Biochemist: Which surface of this bacterial PD-(D/E)XK nuclease superfamily protein does the antibody Fv cover?

Target: MVAASGVKVQSEVLTSRGRIDLVVMTAHTTWIMEFKCGQSAEAGLRQIYEKGYADRYRGLGKKLMLMGIGFDSGKRCVSGWRMEATNDGNGHK

Starting Fv: VH: QVQLQQSGPELVRPGVSVKISCKGSGYTFTDYEMHWVKQSHAESLEWIGVILPQLNLINYNQKFKDKATMTVDISSSTAYLELARLTSEDSAIYYCARQDISTNALEYWGQGTLVTVSS VL: DIVMTQTPKFLLVSAGDKVTITCKASQSVDKYLTWYQQKPGQSPKLLIYYASKRHTGVPDRFTGSGYGTDFTFTISTVQAEDLAVYFCQQSLETPYTFGGGTKVEIK

The two are predicted to dock like this:
Amino acid sequence: MVAASGVKVQSEVLTSRGRIDLVVMTAHTTWIMEFKCGQSAEAGLRQIYEKGYADRYRGLGKKLMLMGIGFDSGKRCVSGWRMEATNDGNGHK
Amino acid sequence: QVQLQQSGPELVRPGVSVKISCKGSGYTFTDYEMHWVKQSHAESLEWIGVILPQLNLINYNQKFKDKATMTVDISSSTAYLELARLTSEDSAIYYCARQDISTNALEYWGQGTLVTVSS
Amino acid sequence: DIVMTQTPKFLLVSAGDKVTITCKASQSVDKYLTWYQQKPGQSPKLLIYYASKRHTGVPDRFTGSGYGTDFTFTISTVQAEDLAVYFCQQSLETPYTFGGGTKVEIK
Repeated sequence: MVAASGVKVQSEVLTSRGRIDLVVMTAHTTWIMEFKCGQSAEAGLRQIYEKGYADRYRGLGKKLMLMGIGFDSGKRCVSGWRMEATNDGNGHK
Repeated sequence: QVQLQQSGPELVRPGVSVKISCKGSGYTFTDYEMHWVKQSHAESLEWIGVILPQLNLINYNQKFKDKATMTVDISSSTAYLELARLTSEDSAIYYCARQDISTNALEYWGQGTLVTVSS
Repeated sequence: DIVMTQTPKFLLVSAGDKVTITCKASQSVDKYLTWYQQKPGQSPKLLIYYASKRHTGVPDRFTGSGYGTDFTFTISTVQAEDLAVYFCQQSLETPYTFGGGTKVEIK
């Protein structure tokens, strides 16, 4: 956890429908991230939607960013990412 | 309002490096991808790469991997493009552009930085 | 890399004419096709995103259509201020690639 930077990081967050790989919380934004090895970044994003991982973070007055991240295990690097913003019911633009 | 202000034109000799800046204002700098685009002439746009400042994630067009280095300074909300070992083929206008998430497109562009490499 | 083939490269038209520009992708880019306008001495400006959606403030005379590999951009009644180079760009997969541009001039 990186509390000293004003950024909070939580890994492997349990929900009723699965486990979120990574949640990063800044002053302005909550990032929900799913990593996929051997699959596309879109597959990670699809899982966030299908599992409803954003539900517990809605209504907190912060921007909510959903992010699928592809990982190339052969090169040991991020192969790409896909982001979508979702607005909670109040305060979104 | 969102603005991307780039550093001024560069006139340089072959073999040196140049570092272009792009200061973002009017938005949360760390939440958005910054892209870099090269324009060699009026009908030639090439994507150099993208950097996501919050996570320091970078993806280069392979064509530019050995030419370009993208960095950010979060404290000043500034993105940088460094071009190494310049040749005449690097003479171009270089743009920074912010991707808007809802459109998946480059909605905001800097004014461009002209780099001229002359003997 | 996905190659974007944009035609024509040049159009000389009269005010009031219809302009049609096509962009063909070497493989499917789904709906992830964007059109930009670049007026002389200016940065590119976003016109159409997701193949057919007009960006805020873009006049109705600008339209886009297509899906997959074949995309069309139209100016229904061209005006003098539409003198520009127009570019398509795919954003499905990196490296994101642009078409070769279409220069539109008004006689």

Structural biologist: Mostly a hydrophobic patch of β-strands, including W31, M33, M65, M67, W81 and M83, with K63 alongside. Binder residues carry VH or VL, target residues carry no prefix, and numbering is sequential along each chain. All structures and outcomes here are computed, not measured.

Biochemist: Does VH E33Y, in CDR-H1, bind better or worse than the starting design, our reference?

Structural biologist: Far worse, by prediction. The glutamate hydrogen-bonds to W81 and lies against M83. With tyrosine there is no reliable binding mode, perhaps because the ring is too bulky.

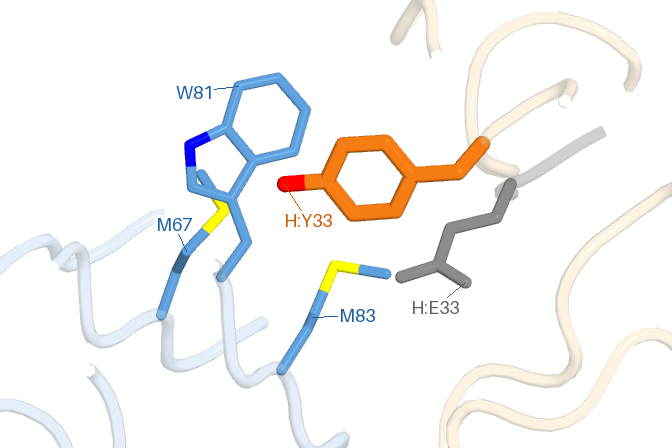
VH E33Y near M67, W81 and M83, with the old side chain gray, the new one orange and target residues blue. Only one of the repeated predictions is pictured each time, with dashes for its possible hydrogen bonds; only those that persist from model to model count as bonds in the text.

Biochemist: Should VL L92H, in CDR-L3, go into affinity maturation?

Structural biologist: It's optional; predicted binding is about the same. The leucine has no consistent contact, and the histidine variant adds a backbone hydrogen bond to R82 without evident benefit. The reference stays.

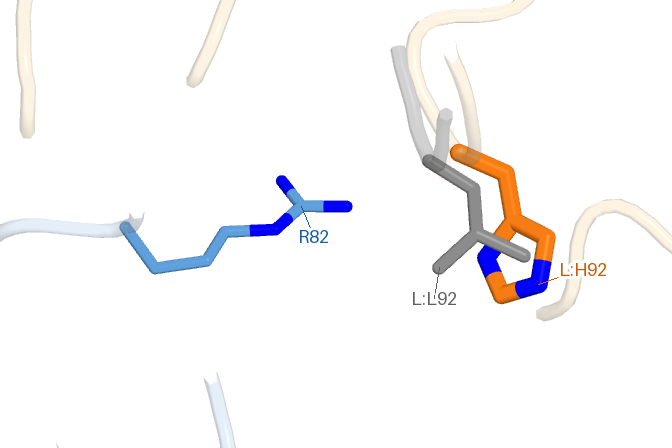
VL L92H beside R82.

Biochemist: Does VH L55G+I58L, in CDR-H2, hurt binding?

Structural biologist: Yes, predicted binding suffers badly, and no placement is convincing. VH L55 rests on M33 and M67, while VH I58 only grazes W81. Glycine's lack of a side chain is the likelier cause, though the mutations aren't separated.

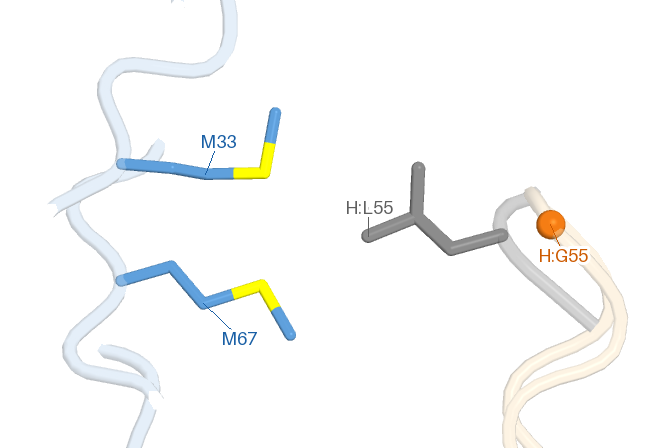
VH L55G with M33 and M67, overlaid on the reference pose.

Biochemist: Up, down or flat for VH T30G+D31Q, in CDR-H1?

Structural biologist: Down in the prediction, with the docking left uncertain. VH T30 only brushes W31, but VH D31 touches it, hydrogen-bonds to T29 and forms a salt bridge with K63. Glutamine gives up that charge, and glycine may loosen the loop.

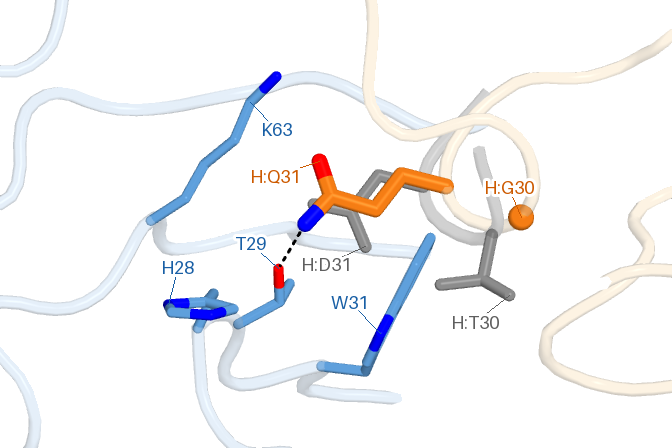
VH T30G+D31Q near H28, T29, W31 and K63.

Biochemist: Is VH E33I better or worse?

Structural biologist: Better; predicted binding improves, and this becomes the reference. Isoleucine gives up the W81 hydrogen bond but nestles against W31 and M83, so a compact hydrophobe seems to suit this spot better than a carboxylate or a ring. The Fv also shifts. VH D31 trades its T29, W31 and K63 contacts for a hydrogen bond to T26, VH L55 reaches V24, and VH N59 reaches V78.

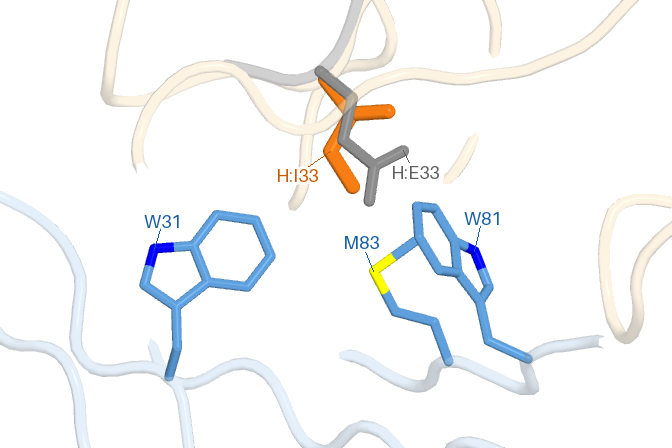
VH E33I with W31, W81 and M83, the old binder overlaid on the new pose.

Biochemist: Does VH L55F belong in the maturation round?

Structural biologist: No; it looks set to undermine binding severely. Leucine fits against V24 and M33, whereas the phenylalanine variant finds no dependable pose. Shape probably matters here as well as hydrophobicity.

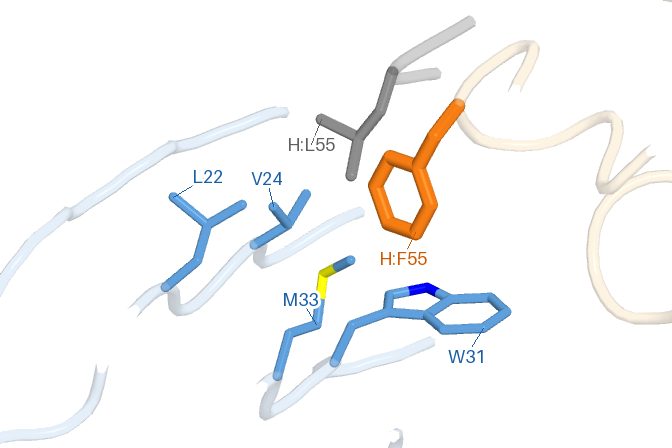
VH L55F among L22, V24, W31 and M33.

Biochemist: Would VH D100F, in CDR-H3, cost us binding?

Structural biologist: Yes, a great deal in the model, which can't place the variant reliably. The aspartate only skims K63, so contacts don't explain so large a drop. It may support the loop's shape.

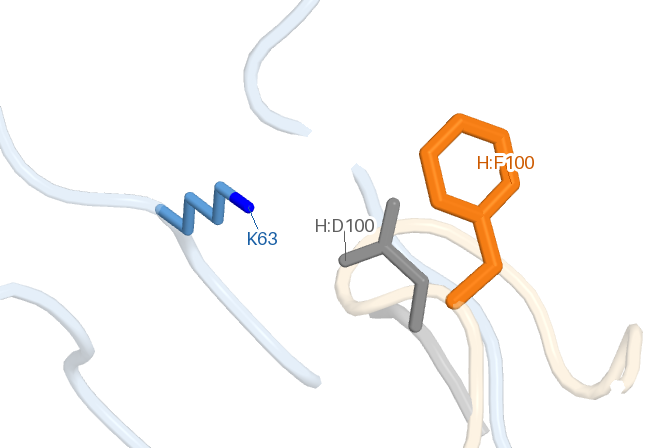
VH D100F near K63, overlaid on the reference pose.

Biochemist: Which direction for VL D30N+L92E?

Structural biologist: Sharply down, computationally, with no trustworthy pose. Asparagine in CDR-L1 should ease the repulsion between VL D30 and E84. But VL L92 now leans on R82 and makes a backbone-to-backbone hydrogen bond with M83, and glutamate may upset that arrangement. Neither mutation is isolated.

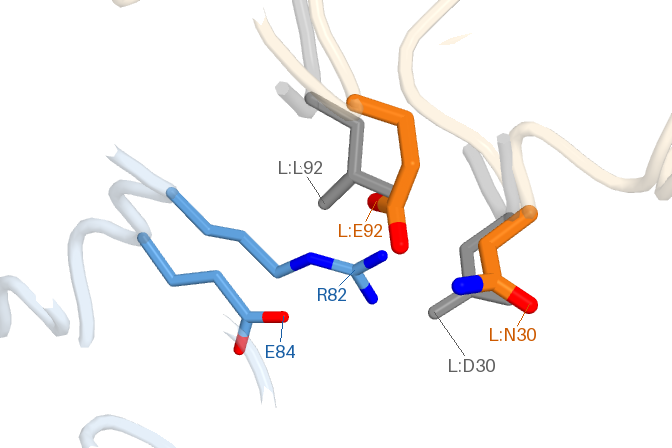
VL D30N+L92E near R82 and E84, overlaid on the reference pose.

Biochemist: How does VH L52N, in CDR-H2, compare with the reference?

Structural biologist: It is predicted to bind far worse, and its position on the target is unresolved. The leucine sits against W31, where a similarly sized polar amide is probably costly to bury.

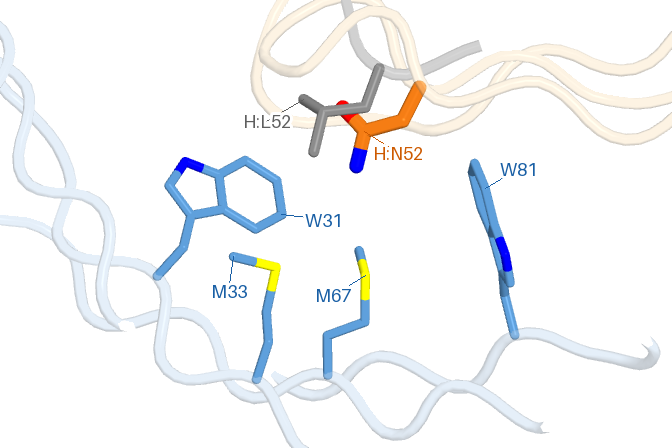
VH L52N near W31, M33, M67 and W81.

Biochemist: Should we take VL E93L, in CDR-L3, forward?

Structural biologist: No; expected binding falls steeply, and no convincing complex emerges. The glutamate lies along R82 and forms a salt bridge with it. Leucine can't pair with that charge, which plausibly explains the loss.

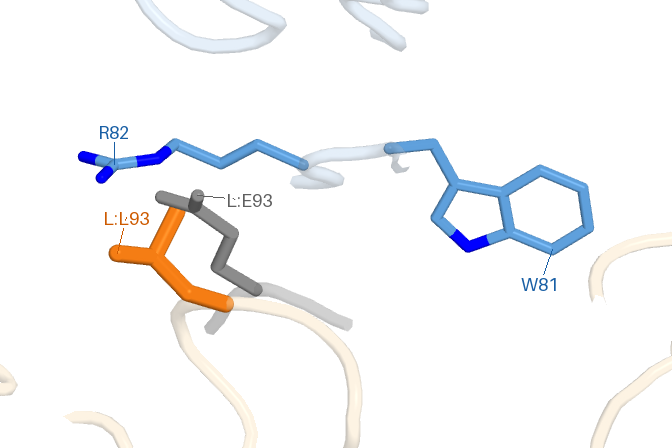
VL E93L near W81 and R82, overlaid on the reference pose.

Biochemist: Is there any harm in VH N59D+I101T?

Structural biologist: Yes, modelled binding drops. In CDR-H2, VH N59 contacts V78 and W81; aspartate keeps V78 but swaps W81 for G80. In CDR-H3, VH I101 spans T29, W31, K63 and M65, and threonine retains only W31. Both lose hydrophobic contact, so either could be responsible.

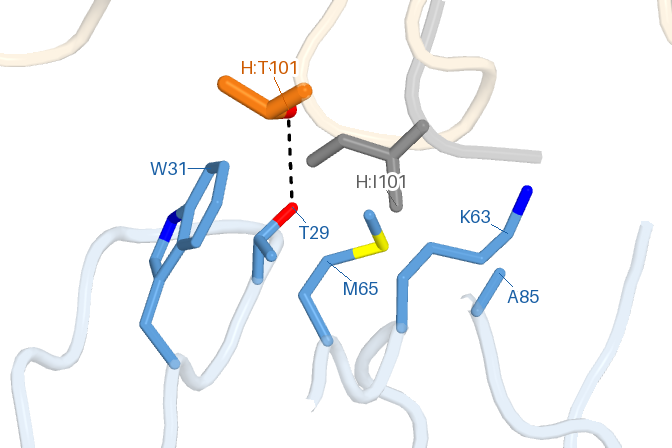
VH I101T near T29, W31, K63 and M65.

Biochemist: Up, down or flat with VH D31Q+L52Q?

Structural biologist: Far down, as predicted, with no settled pose. The variant replaces the aspartate that hydrogen-bonds to T26 and the leucine against W31. That fits the earlier result for an amide at VH 52, though either mutation could contribute.

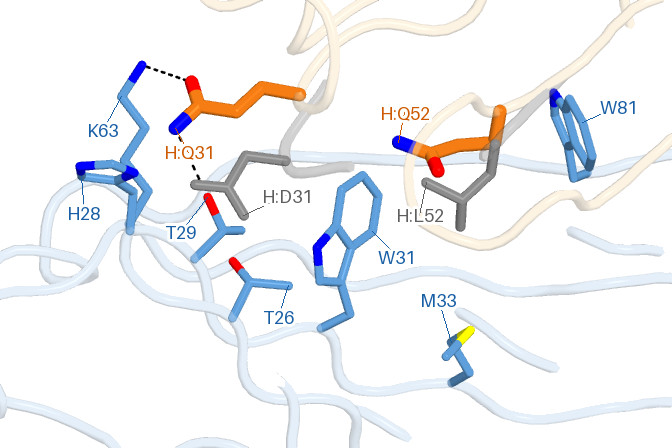
VH D31Q+L52Q near T26, T29, W31 and K63.

Biochemist: Better or worse for VH L55F plus VL Y50I?

Structural biologist: Predicted binding is far worse. Phenylalanine keeps V24 and M33 and adds W31, but the Fv shifts: VH I33 loses W31, VH N59 loses W81, and VH D31 returns from T26 to T29 and K63. In CDR-L2, isoleucine loses the tyrosine's faint contact with A85. Since VH L55F fared badly alone, I suspect the ring displaces the binder.

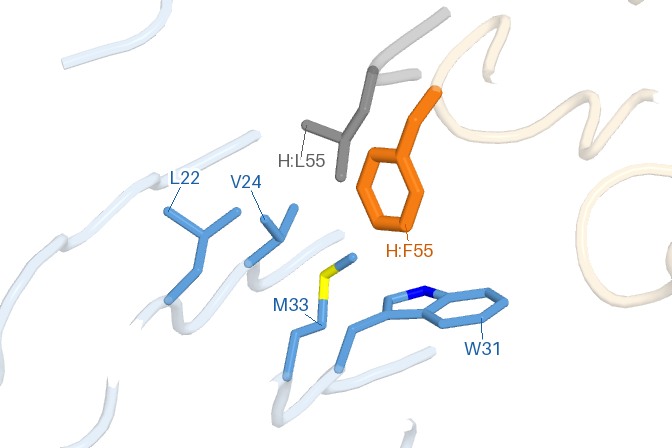
VH L55F among L22, V24, W31 and M33.

Biochemist: Is VL L92M+E93D one for the maturation round?

Structural biologist: No; it appears to weaken binding in the model. Methionine only grazes R82 and loses the backbone bond to M83. Aspartate keeps the charge but loses the R82 salt bridge, perhaps for lack of reach. As the Fv shifts, VL Y32 gains a hydrogen bond to R82, but VL T94 loses its backbone pairing with W81.

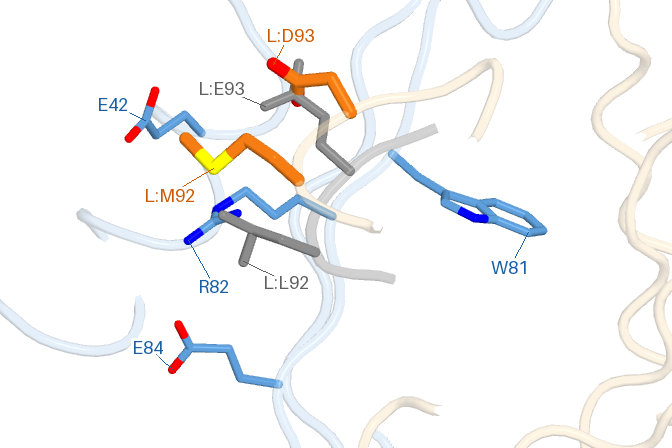
VL L92M+E93D near W81, R82 and E84.

Biochemist: Does VH Y32H+I101V hurt?

Structural biologist: No, it is predicted to help, and it becomes the reference. In CDR-H1, histidine drops the tyrosine's marginal contact with K63. Valine loses T29 but keeps W31, K63 and M65, more than the polar, similarly sized threonine did. VH D31 gains contact with A27 and H28, including a hydrogen bond to the H28 backbone. VL D30 no longer crowds E84, although VL L92 loses its M83 bond. The gain may come from these indirect adjustments; I can't credit either mutation alone.

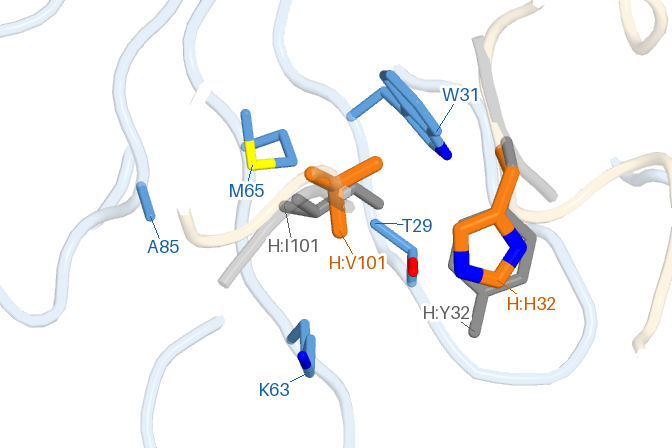
VH Y32H+I101V near T29, W31, K63 and M65.

Biochemist: Which way does VH T28I+Q54M move binding?

Structural biologist: Up in the prediction, making it the new reference. In CDR-H1, isoleucine settles against the A27 and H28 loop that threonine only brushed. In CDR-H2, methionine keeps glutamine's contacts with V7, T26 and W31, without the backbone hydrogen bond to A4. Both offer more nonpolar surface, which probably helps, but their shares are unknown.

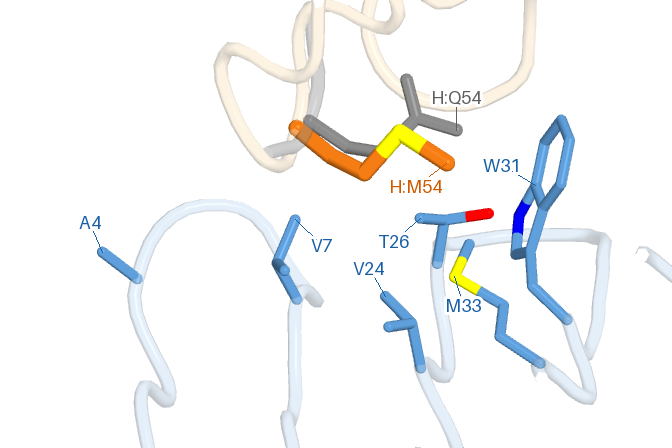
VH Q54M near A4, V7, T26 and W31.

Biochemist: Does VH D31L plus VL P95A bind better or worse?

Structural biologist: Far worse, computationally, and no pose is credible. VH D31 now hydrogen-bonds to T26, H28 and the backbone of A27 and H28, which a leucine side chain can't do. VL P95 hardly reaches S79, but replacing it could also reshape CDR-L3.

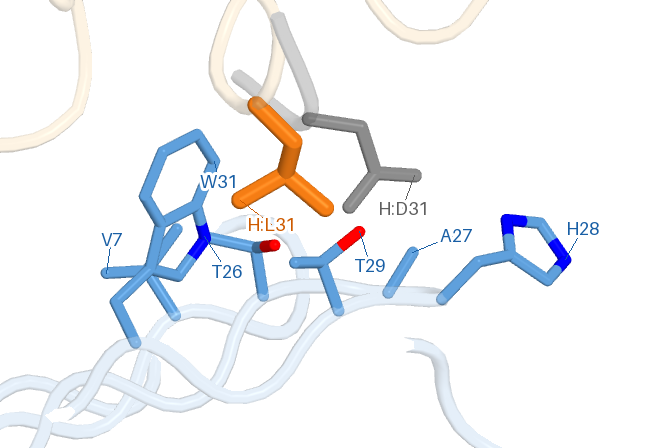
VH D31L near T26, A27 and H28, overlaid on the reference pose.

Biochemist: Should VH N59V plus VL L92T go into maturation?

Structural biologist: No; the prediction is weaker binding. Valine still touches V78 but loses asparagine's hydrogen bond to its backbone, along with the W81 contact. Threonine only skims S79 and R82, where leucine lay against R82. The Fv shifts, VH I28 leaves A27, and VH D31 exchanges T26 for T29. The shorter side chains may hold this edge less well.

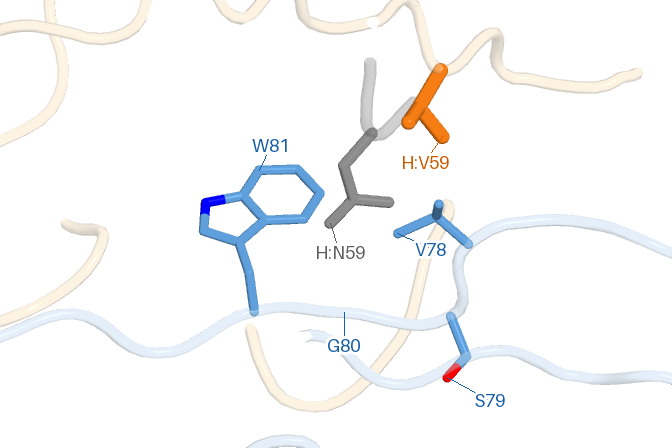
VH N59V near V78, S79, G80 and W81.

Biochemist: Which design comes out best overall?

Structural biologist: The one carrying VH T28I+Y32H+E33I+Q54M+I101V, with VL unchanged. It is predicted to bind far better than the starting Fv, and its interface is modelled with confidence.

Final Fv: VH: QVQLQQSGPELVRPGVSVKISCKGSGYIFTDHIMHWVKQSHAESLEWIGVILPMLNLINYNQKFKDKATMTVDISSSTAYLELARLTSEDSAIYYCARQDVSTNALEYWGQGTLVTVSS VL: DIVMTQTPKFLLVSAGDKVTITCKASQSVDKYLTWYQQKPGQSPKLLIYYASKRHTGVPDRFTGSGYGTDFTFTISTVQAEDLAVYFCQQSLETPYTFGGGTKVEIK

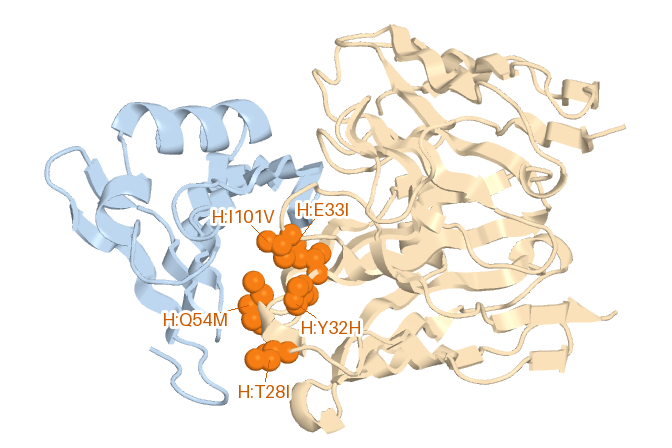
The final complex, with the target pale blue, the binder pale orange and side chains that differ from the start as orange spheres.

Biochemist: So what does this target want from a binder?

Structural biologist: The predictions favor aliphatic side chains over the strands: VH I33 on W31 and M83, VH L52 on M67 and W81, VH L55 on L22, V24 and M33, and VH V101 on M65. VH V50 and VH L57 also cover W81. Toward the edge, they favor VH I28 against A27 and H28, together with VH M54 against V7, T26 and W31.

Around that patch, they favor keeping specific polar partners: VH D31 for T26 through H28, VH N59 for the V78 backbone, and the full length and charge of VL E93 for R82, with VL L92 alongside. VL T94 and VH N104 bond to the backbone at W81 and M83, though neither is varied here.

They argue against aromatic rings at VH 33, 55 and 100, an amide at VH 52, and leucine at VL 93. More tentatively, because the evidence comes from paired mutations, they disfavor glycine at VH 55, threonine at VH 101, aspartate at VL 93, and replacing VH D31 or VH N59.